Fitting a nanobody to a bacterial short-chain dehydrogenase/reductase

The starting design is a 120-residue nanobody with no well-defined way of sitting on its target, a putative oxidoreductase of the short-chain dehydrogenase/reductase family from Gammaproteobacteria. All structures and binding changes described here come from computation, and none has been measured.

The target sequence is: MKGIVVITGAASGIGAAVVKTELTQAKRHIVAIDIDEAGLDCIKQSLTADEKERITFCCIDLTDINAMQAAVSGFCCRGDGVDKIIISHALSNENQIDQQSVWDRVLDVNLHSTQRFLAALEPHINIHGRVVILSSVLGKAGKVSNSAYCVSKHGLLGLVKSLALDWAPRKITVNAVMPCWVDTPMLRRELAPQADALGITVDRMIRQIKKRIPLKQLVKDSDVADTIAFLTSSSAAMITAQGIVIDGGFGCGV

The starting nanobody is: QVQLQESGGGLVQAGGSLRLSCAASGRIFGILIMAWFRQTPGKEREFVAAIMWDFDLTLYADSVKGRLTISRGNAKNTVSLQMNVLKPDDTAVYYCAAVRKLGGEWSQYWGQGTQVTVSS

Predicted complex (target, then binder):
Amino acid sequence: MKGIVVITGAASGIGAAVVKTELTQAKRHIVAIDIDEAGLDCIKQSLTADEKERITFCCIDLTDINAMQAAVSGFCCRGDGVDKIIISHALSNENQIDQQSVWDRVLDVNLHSTQRFLAALEPHINIHGRVVILSSVLGKAGKVSNSAYCVSKHGLLGLVKSLALDWAPRKITVNAVMPCWVDTPMLRRELAPQADALGITVDRMIRQIKKRIPLKQLVKDSDVADTIAFLTSSSAAMITAQGIVIDGGFGCGV
Amino acid sequence: QVQLQESGGGLVQAGGSLRLSCAASGRIFGILIMAWFRQTPGKEREFVAAIMWDFDLTLYADSVKGRLTISRGNAKNTVSLQMNVLKPDDTAVYYCAAVRKLGGEWSQYWGQGTQVTVSS
Repeated sequence: MKGIVVITGAASGIGAAVVKTELTQAKRHIVAIDIDEAGLDCIKQSLTADEKERITFCCIDLTDINAMQAAVSGFCCRGDGVDKIIISHALSNENQIDQQSVWDRVLDVNLHSTQRFLAALEPHINIHGRVVILSSVLGKAGKVSNSAYCVSKHGLLGLVKSLALDWAPRKITVNAVMPCWVDTPMLRRELAPQADALGITVDRMIRQIKKRIPLKQLVKDSDVADTIAFLTSSSAAMITAQGIVIDGGFGCGV
Repeated sequence: QVQLQESGGGLVQAGGSLRLSCAASGRIFGILIMAWFRQTPGKEREFVAAIMWDFDLTLYADSVKGRLTISRGNAKNTVSLQMNVLKPDDTAVYYCAAVRKLGGEWSQYWGQGTQVTVSS
């Protein structure tokens, strides 16, 4: 029996794209986890009856330690083990250095909950398991008013490297993906007030952003999901401890 | 709360160059965008160029593409507009603008403008 695939942040964006990819390409059971109940319900209602048999939805806040531990006990109790773990949940709130509650919340969601969740899953990870964690290009760079977010994404790269070494004897690979300029509703909502202030459309702003990207396109959530599918395949068995940038060449230059 | 001071305008012959400058002062914390607009008599103010502090991302109106360059100035919280190969159609009052986000609220500030006149 093949082990399960565990996906956090599954209700939207990259996480939802990963769910879609796993439903169409593998026969593994999927555990889809998100705090957004409406987003999970939307995915559930789009599924065929056969697809519904392959997926379990968990609506939980992963920072709630008791709820997280109960969920892990629930979906791991059948003894199939875990073959793939995709961590894509995050909070992207801006902060000033003195906004302690925002700082604490961002770190708790992005970094601490990830560490606790992986600790709970570790006894259940099968030999040859695959772990992919969504970091960001802000895992290697900074951004104004984003100290907590940047620290959390930098910290995830450290976690990836250390766990890759710890889990190598079990042939488990641990990698990060580091996307930038992913075309999502969140990106567009962030750009909208700026476009309004300039008297231009969001699409016009995106056109100018694309000019800065060597491949001349925003990254799609499916582009990130396809890279994750490769990193979690047998073809990536010798790729571990890596942060894979997915930015269309934006960070390299012009 | 934010004061914007433009400089560098004036009279120039067609094909010539000018460099406009804008300095922000006052409560400048939270400025995310500095931009140039222009206005000819009888028309609405139109976007010319902007620089977003994140990644120094620049944006340009199609009408000025390749001829005008926005950049950060040498002084703190200053932007420049290098204007090359000027045409009579570039004659306008040029306004500096700043867009600030503070506490989740967006604000927009305007300078008083500087006249650019391009003679044929």

Residues are numbered sequentially along each chain, not by an antibody scheme. Each round mutates the incumbent, the best design so far, and is judged against it.

Round 1 combines Phe29Asp in CDR1 with Phe55Asn in CDR2, and predicted binding is reduced. Two aromatic rings give way to small polar groups, which offer less surface to bury. Neither design settles into a reliable pose, so the loss cannot be traced to a contact or to either mutation.

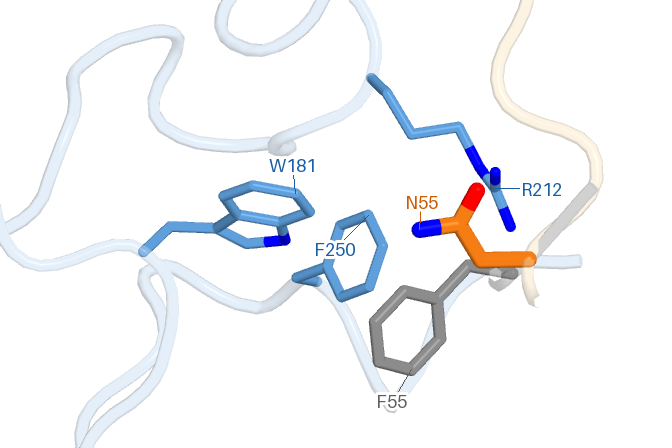
Phe55Asn with target Trp181, Arg212 and Phe250; in the close-ups the old side chain is gray, the new one orange and target residues blue. Here and below, any dashes link polar atoms that lie close in one sampled model; the description keeps to bonds found in a majority of the models.

Round 2 tries Phe55Tyr alone and leaves predicted binding essentially unchanged. The ring is kept and a hydroxyl added, but the nanobody's placement remains uncertain. The starting design stays the incumbent.

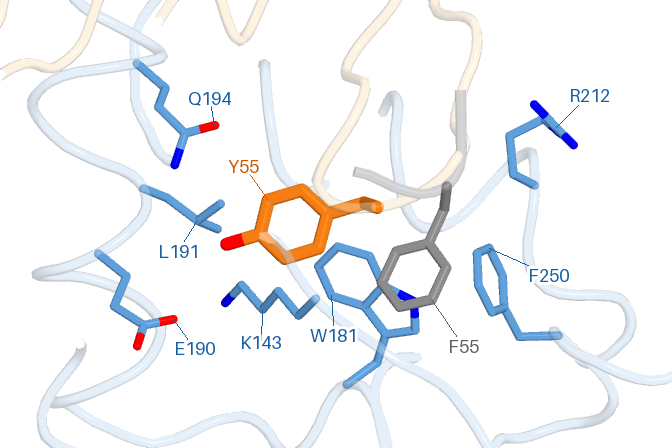
Phe55Tyr amid target residues including Trp181, Gln194, Arg212 and Phe250.

Round 3 pairs Thr58Pro in CDR2 with Gly103Arg in CDR3, for a predicted gain. A defined pose now emerges. The new arginine lies against target Gln96 and forms a salt bridge with target Asp98, while the proline only grazes target Gln208 and Arg212. The charge pair is a plausible anchor, but proline may also stiffen CDR2, and the credit cannot be divided. Both mutations are carried forward.

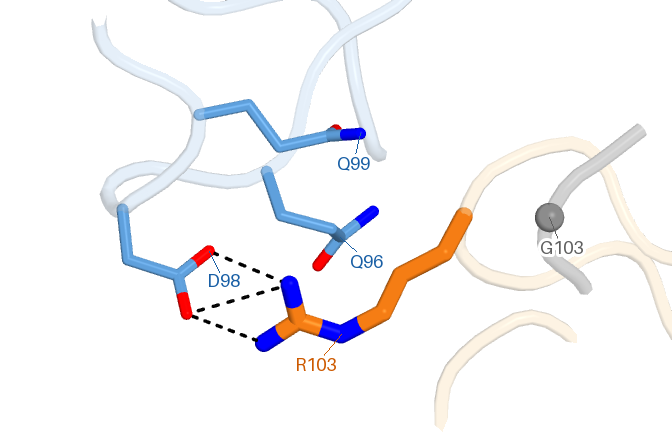
Gly103Arg with target Gln96, Asp98 and Gln99.

In round 4, Ala35Leu at the end of CDR1 brings a large predicted loss. The alanine makes only glancing contact with target Leu198, and with leucine the pose is no longer dependable. A light contact need not mean spare room: the larger side chain probably crowds the interface or the nanobody's own packing.

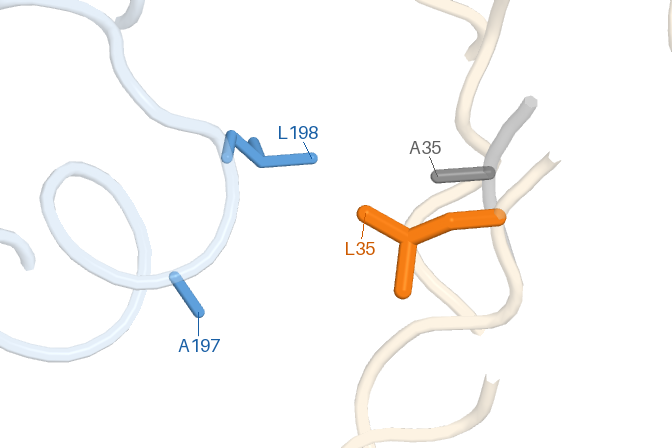
Ala35Leu with target Ala197 and Leu198.

With Gln108Trp in CDR3, round 5 yields what is expected to be a much weaker binder. The glutamine hydrogen-bonds to the backbone of target Ala197, and without it the design loses its defined pose. A bulky, rigid indole presumably cannot reach that backbone as the slender amide does.

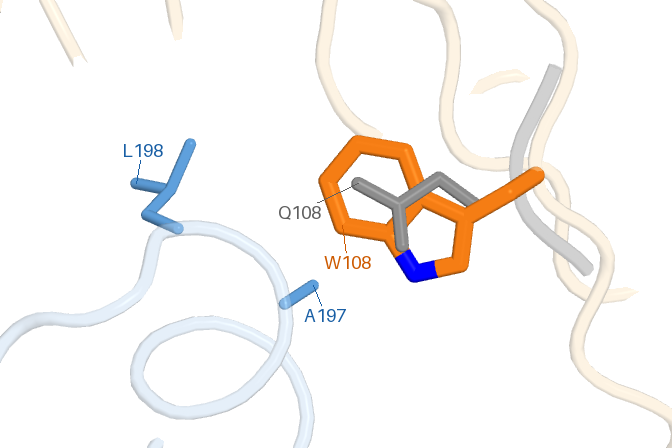
Gln108Trp with target Ala197 and Leu198.

Round 6 tests Pro58His, and predicted binding stays about level. Proline brushes target Gln208 and Arg212, and histidine brushes only Gln208. This position seems peripheral, with no special need for proline's rigidity, though the incumbent keeps it.

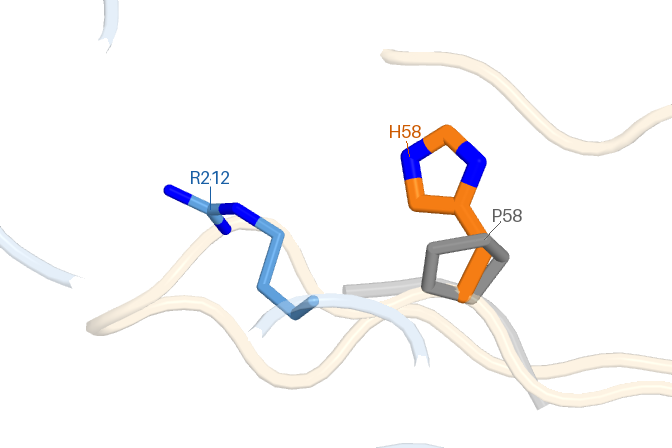
Pro58His with target Arg212.

Round 7 makes Phe29Ile in CDR1, and predicted binding is improved. The phenylalanine rests on target Val144, whereas the isoleucine just reaches target Gln96. The contacts do not explain the gain; perhaps the loop sits more comfortably without the ring. Isoleucine joins the incumbent.

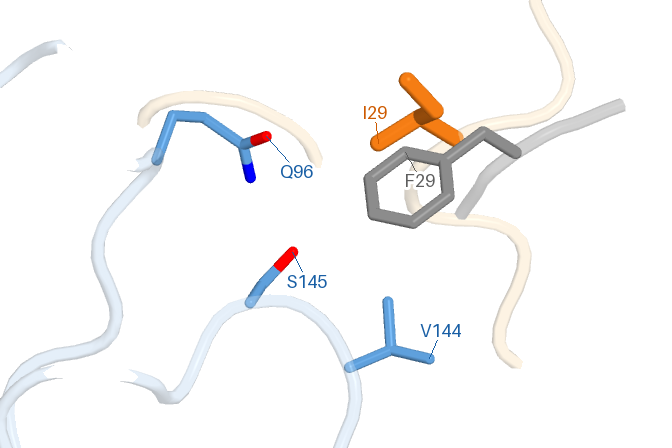
Phe29Ile with target Gln96, Val144 and Ser145.

Leu59Tyr in CDR2 and Leu102His in CDR3 come together in round 8, where predicted binding is weaker. Both replacements keep the old partners, target Met205 and Gln208 for position 59 and target Gln96 for position 102. Elsewhere, nanobody Arg103 gains contact with target Gln99, but nanobody Met52 comes away from target Met205 and Ile209. The larger tyrosine may be prying open that hydrophobic patch, although the histidine could also be responsible.

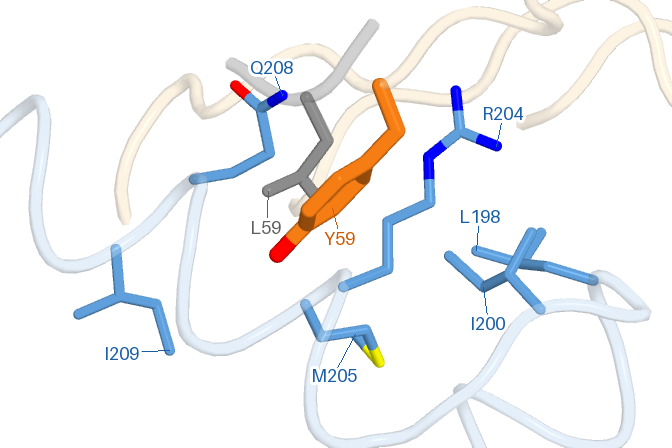
Leu59Tyr with target residues including Leu198, Met205, Gln208 and Ile209.

Asp56Ser in CDR2, in round 9, makes no appreciable difference to predicted binding. Either residue hydrogen-bonds to target Arg212 through its backbone, which would explain why the acidic side chain is dispensable. Nanobody Gln108 loses some packing against target Ala197 at no evident cost. The aspartate stays.

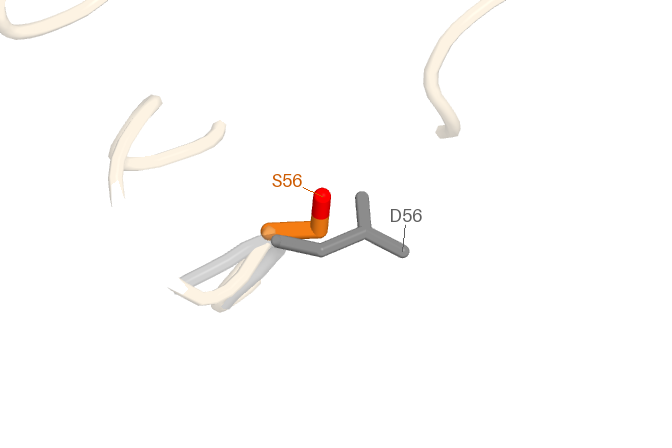
Asp56Ser, with no target residue near enough to be drawn.

Round 10 introduces Ile29Glu, and predicted binding is about the same. The faint contact with target Gln96 disappears, and the glutamate finds no lasting partner. That a charged residue serves as well as isoleucine suggests that the gain in round 7 came from removing phenylalanine. The incumbent retains Ile29.

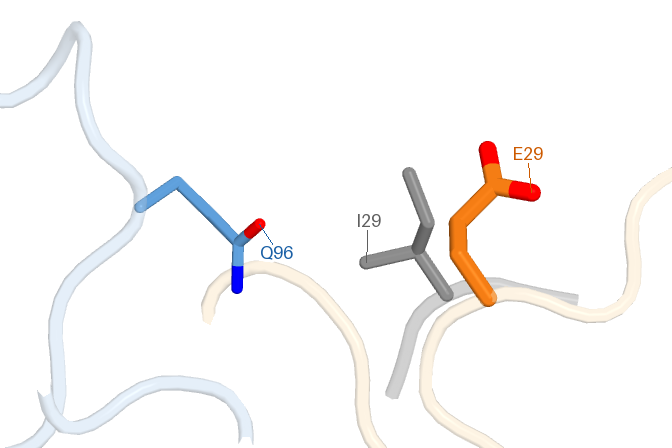
Ile29Glu with target Gln96.

Round 11 joins Leu59Val to Arg103Asn, and the result is a predicted loss. The shorter valine still meets target Gln208 but no longer reaches Met205. The asparagine hydrogen-bonds to target Gln99, giving up arginine's packing on Gln96 and its salt bridge with Asp98. Either the thinner hydrophobic contact or the missing charge pair could account for the decline.

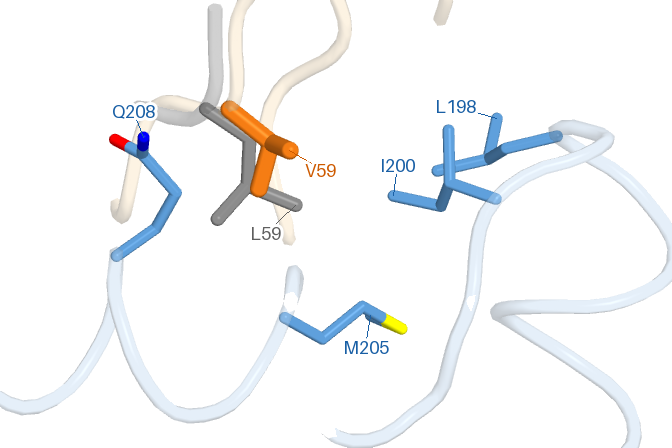
Leu59Val with target Leu198, Ile200, Met205 and Gln208.

Leu57Ile in CDR2 gives round 12 a design that is expected to be a stronger binder. Leucine lies against target Ile209 and Arg212; isoleucine keeps these and adds Gln208, while nanobody Ile29 comes to rest on target Val144. The two side chains are isomers, so shape is the likely cause, with branching nearer the backbone suiting this face of the target helix. The mutation is kept.

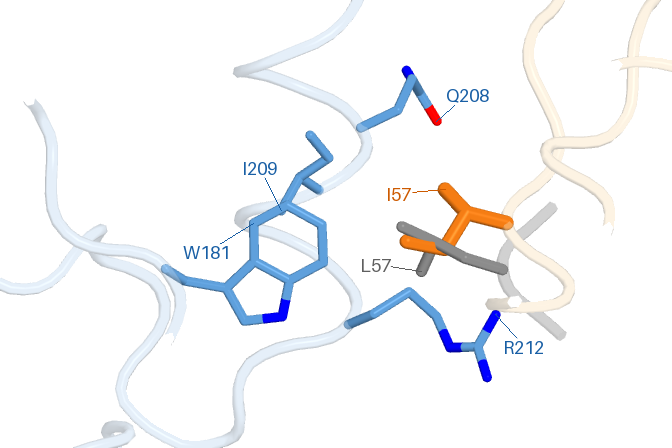
Leu57Ile with target Trp181, Gln208, Ile209 and Arg212.

In round 13, Ile33Lys in CDR1 sharply reduces predicted binding. The isoleucine nestles against target Gln194 and Leu198, and with lysine no convincing pose remains. The likely cost is burying a charge against a hydrophobic surface with no acidic partner.

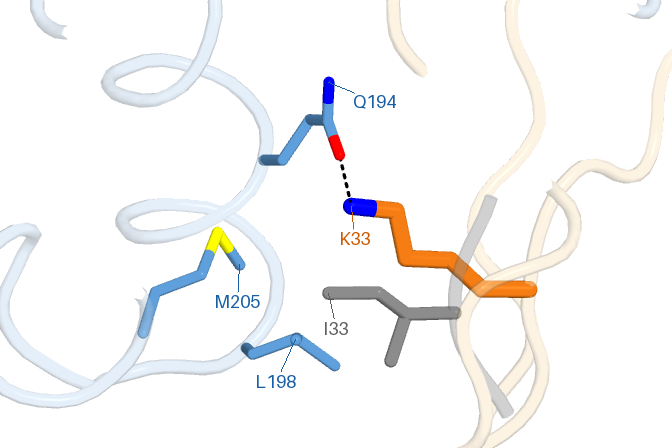
Ile33Lys with target Gln194, Leu198 and Met205.

Round 14 makes Lys101Leu in CDR3, and predicted binding is stronger. The lysine packs against target Glu94 without forming a salt bridge. Leucine preserves the packing, and nanobody Gly104 gains a backbone hydrogen bond to the same glutamate. The charge apparently contributed little, and leucine may help the loop settle into a better position. It enters the incumbent.

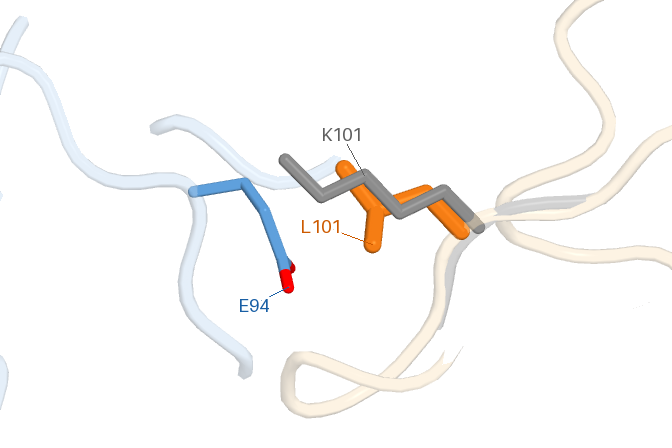
Lys101Leu with target Glu94.

Round 15 combines Ile33Leu in CDR1 with Leu102Met in CDR3, and predicted binding is reduced. Position 33 still meets target Gln194 and Leu198, and position 102 still meets target Gln96. The contacts offer no explanation, and the two mutations cannot be separated, but keeping a side chain hydrophobic evidently does not guarantee an equal fit.

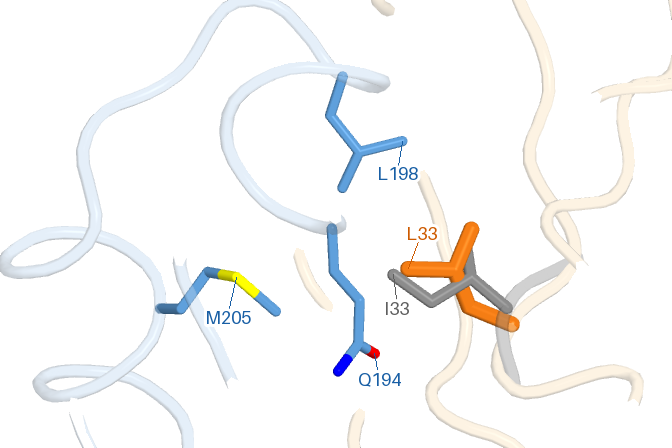
Ile33Leu with target Gln194, Leu198 and Met205.

The best design is therefore that of round 14, carrying Phe29Ile, Leu57Ile, Thr58Pro, Lys101Leu and Gly103Arg. It has a well-defined modelled interface and is expected to be a far stronger binder than the starting nanobody.

Its sequence is: QVQLQESGGGLVQAGGSLRLSCAASGRIIGILIMAWFRQTPGKEREFVAAIMWDFDIPLYADSVKGRLTISRGNAKNTVSLQMNVLKPDDTAVYYCAAVRLLRGEWSQYWGQGTQVTVSS

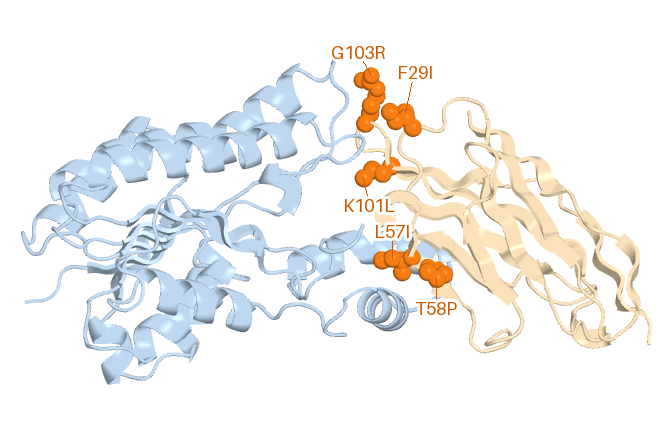
The final complex, with the target pale blue, the nanobody pale orange and side chains that differ from the start as orange spheres.

The predictions favor a close hydrophobic fit over the target's helical surface. Target Leu198 is covered by nanobody Ile33 and Ala50, with framework Phe37 and Phe47. Nanobody Met52, Ile57 and Leu59 share the stretch from target Met205 to Arg212, and nanobody Phe55 lies on target Trp181 and Phe250. Isoleucine is the preferred residue among those tried at 33 and 57, as are alanine at 35 and leucine at 59, though the last was varied only in paired mutations.

Around this core, the predictions favor specific polar anchors. Nanobody Gln108 bonds to the backbone of target Ala197, and the backbone at nanobody positions 55 and 56 bonds to target Arg212. Nanobody Arg103 pairs with target Asp98, and the untested framework Asp62 with target Arg204. Beside target Glu94, leucine at 101 does better than lysine, with the neighboring CDR3 backbone supplying the hydrogen bonds. Nanobody positions 56 and 58 tolerate the changes tried, and 29 accepts isoleucine or glutamate in place of the less favored phenylalanine. The changes to avoid most are a positive charge at 33, added bulk at 35 and a large aromatic at 108.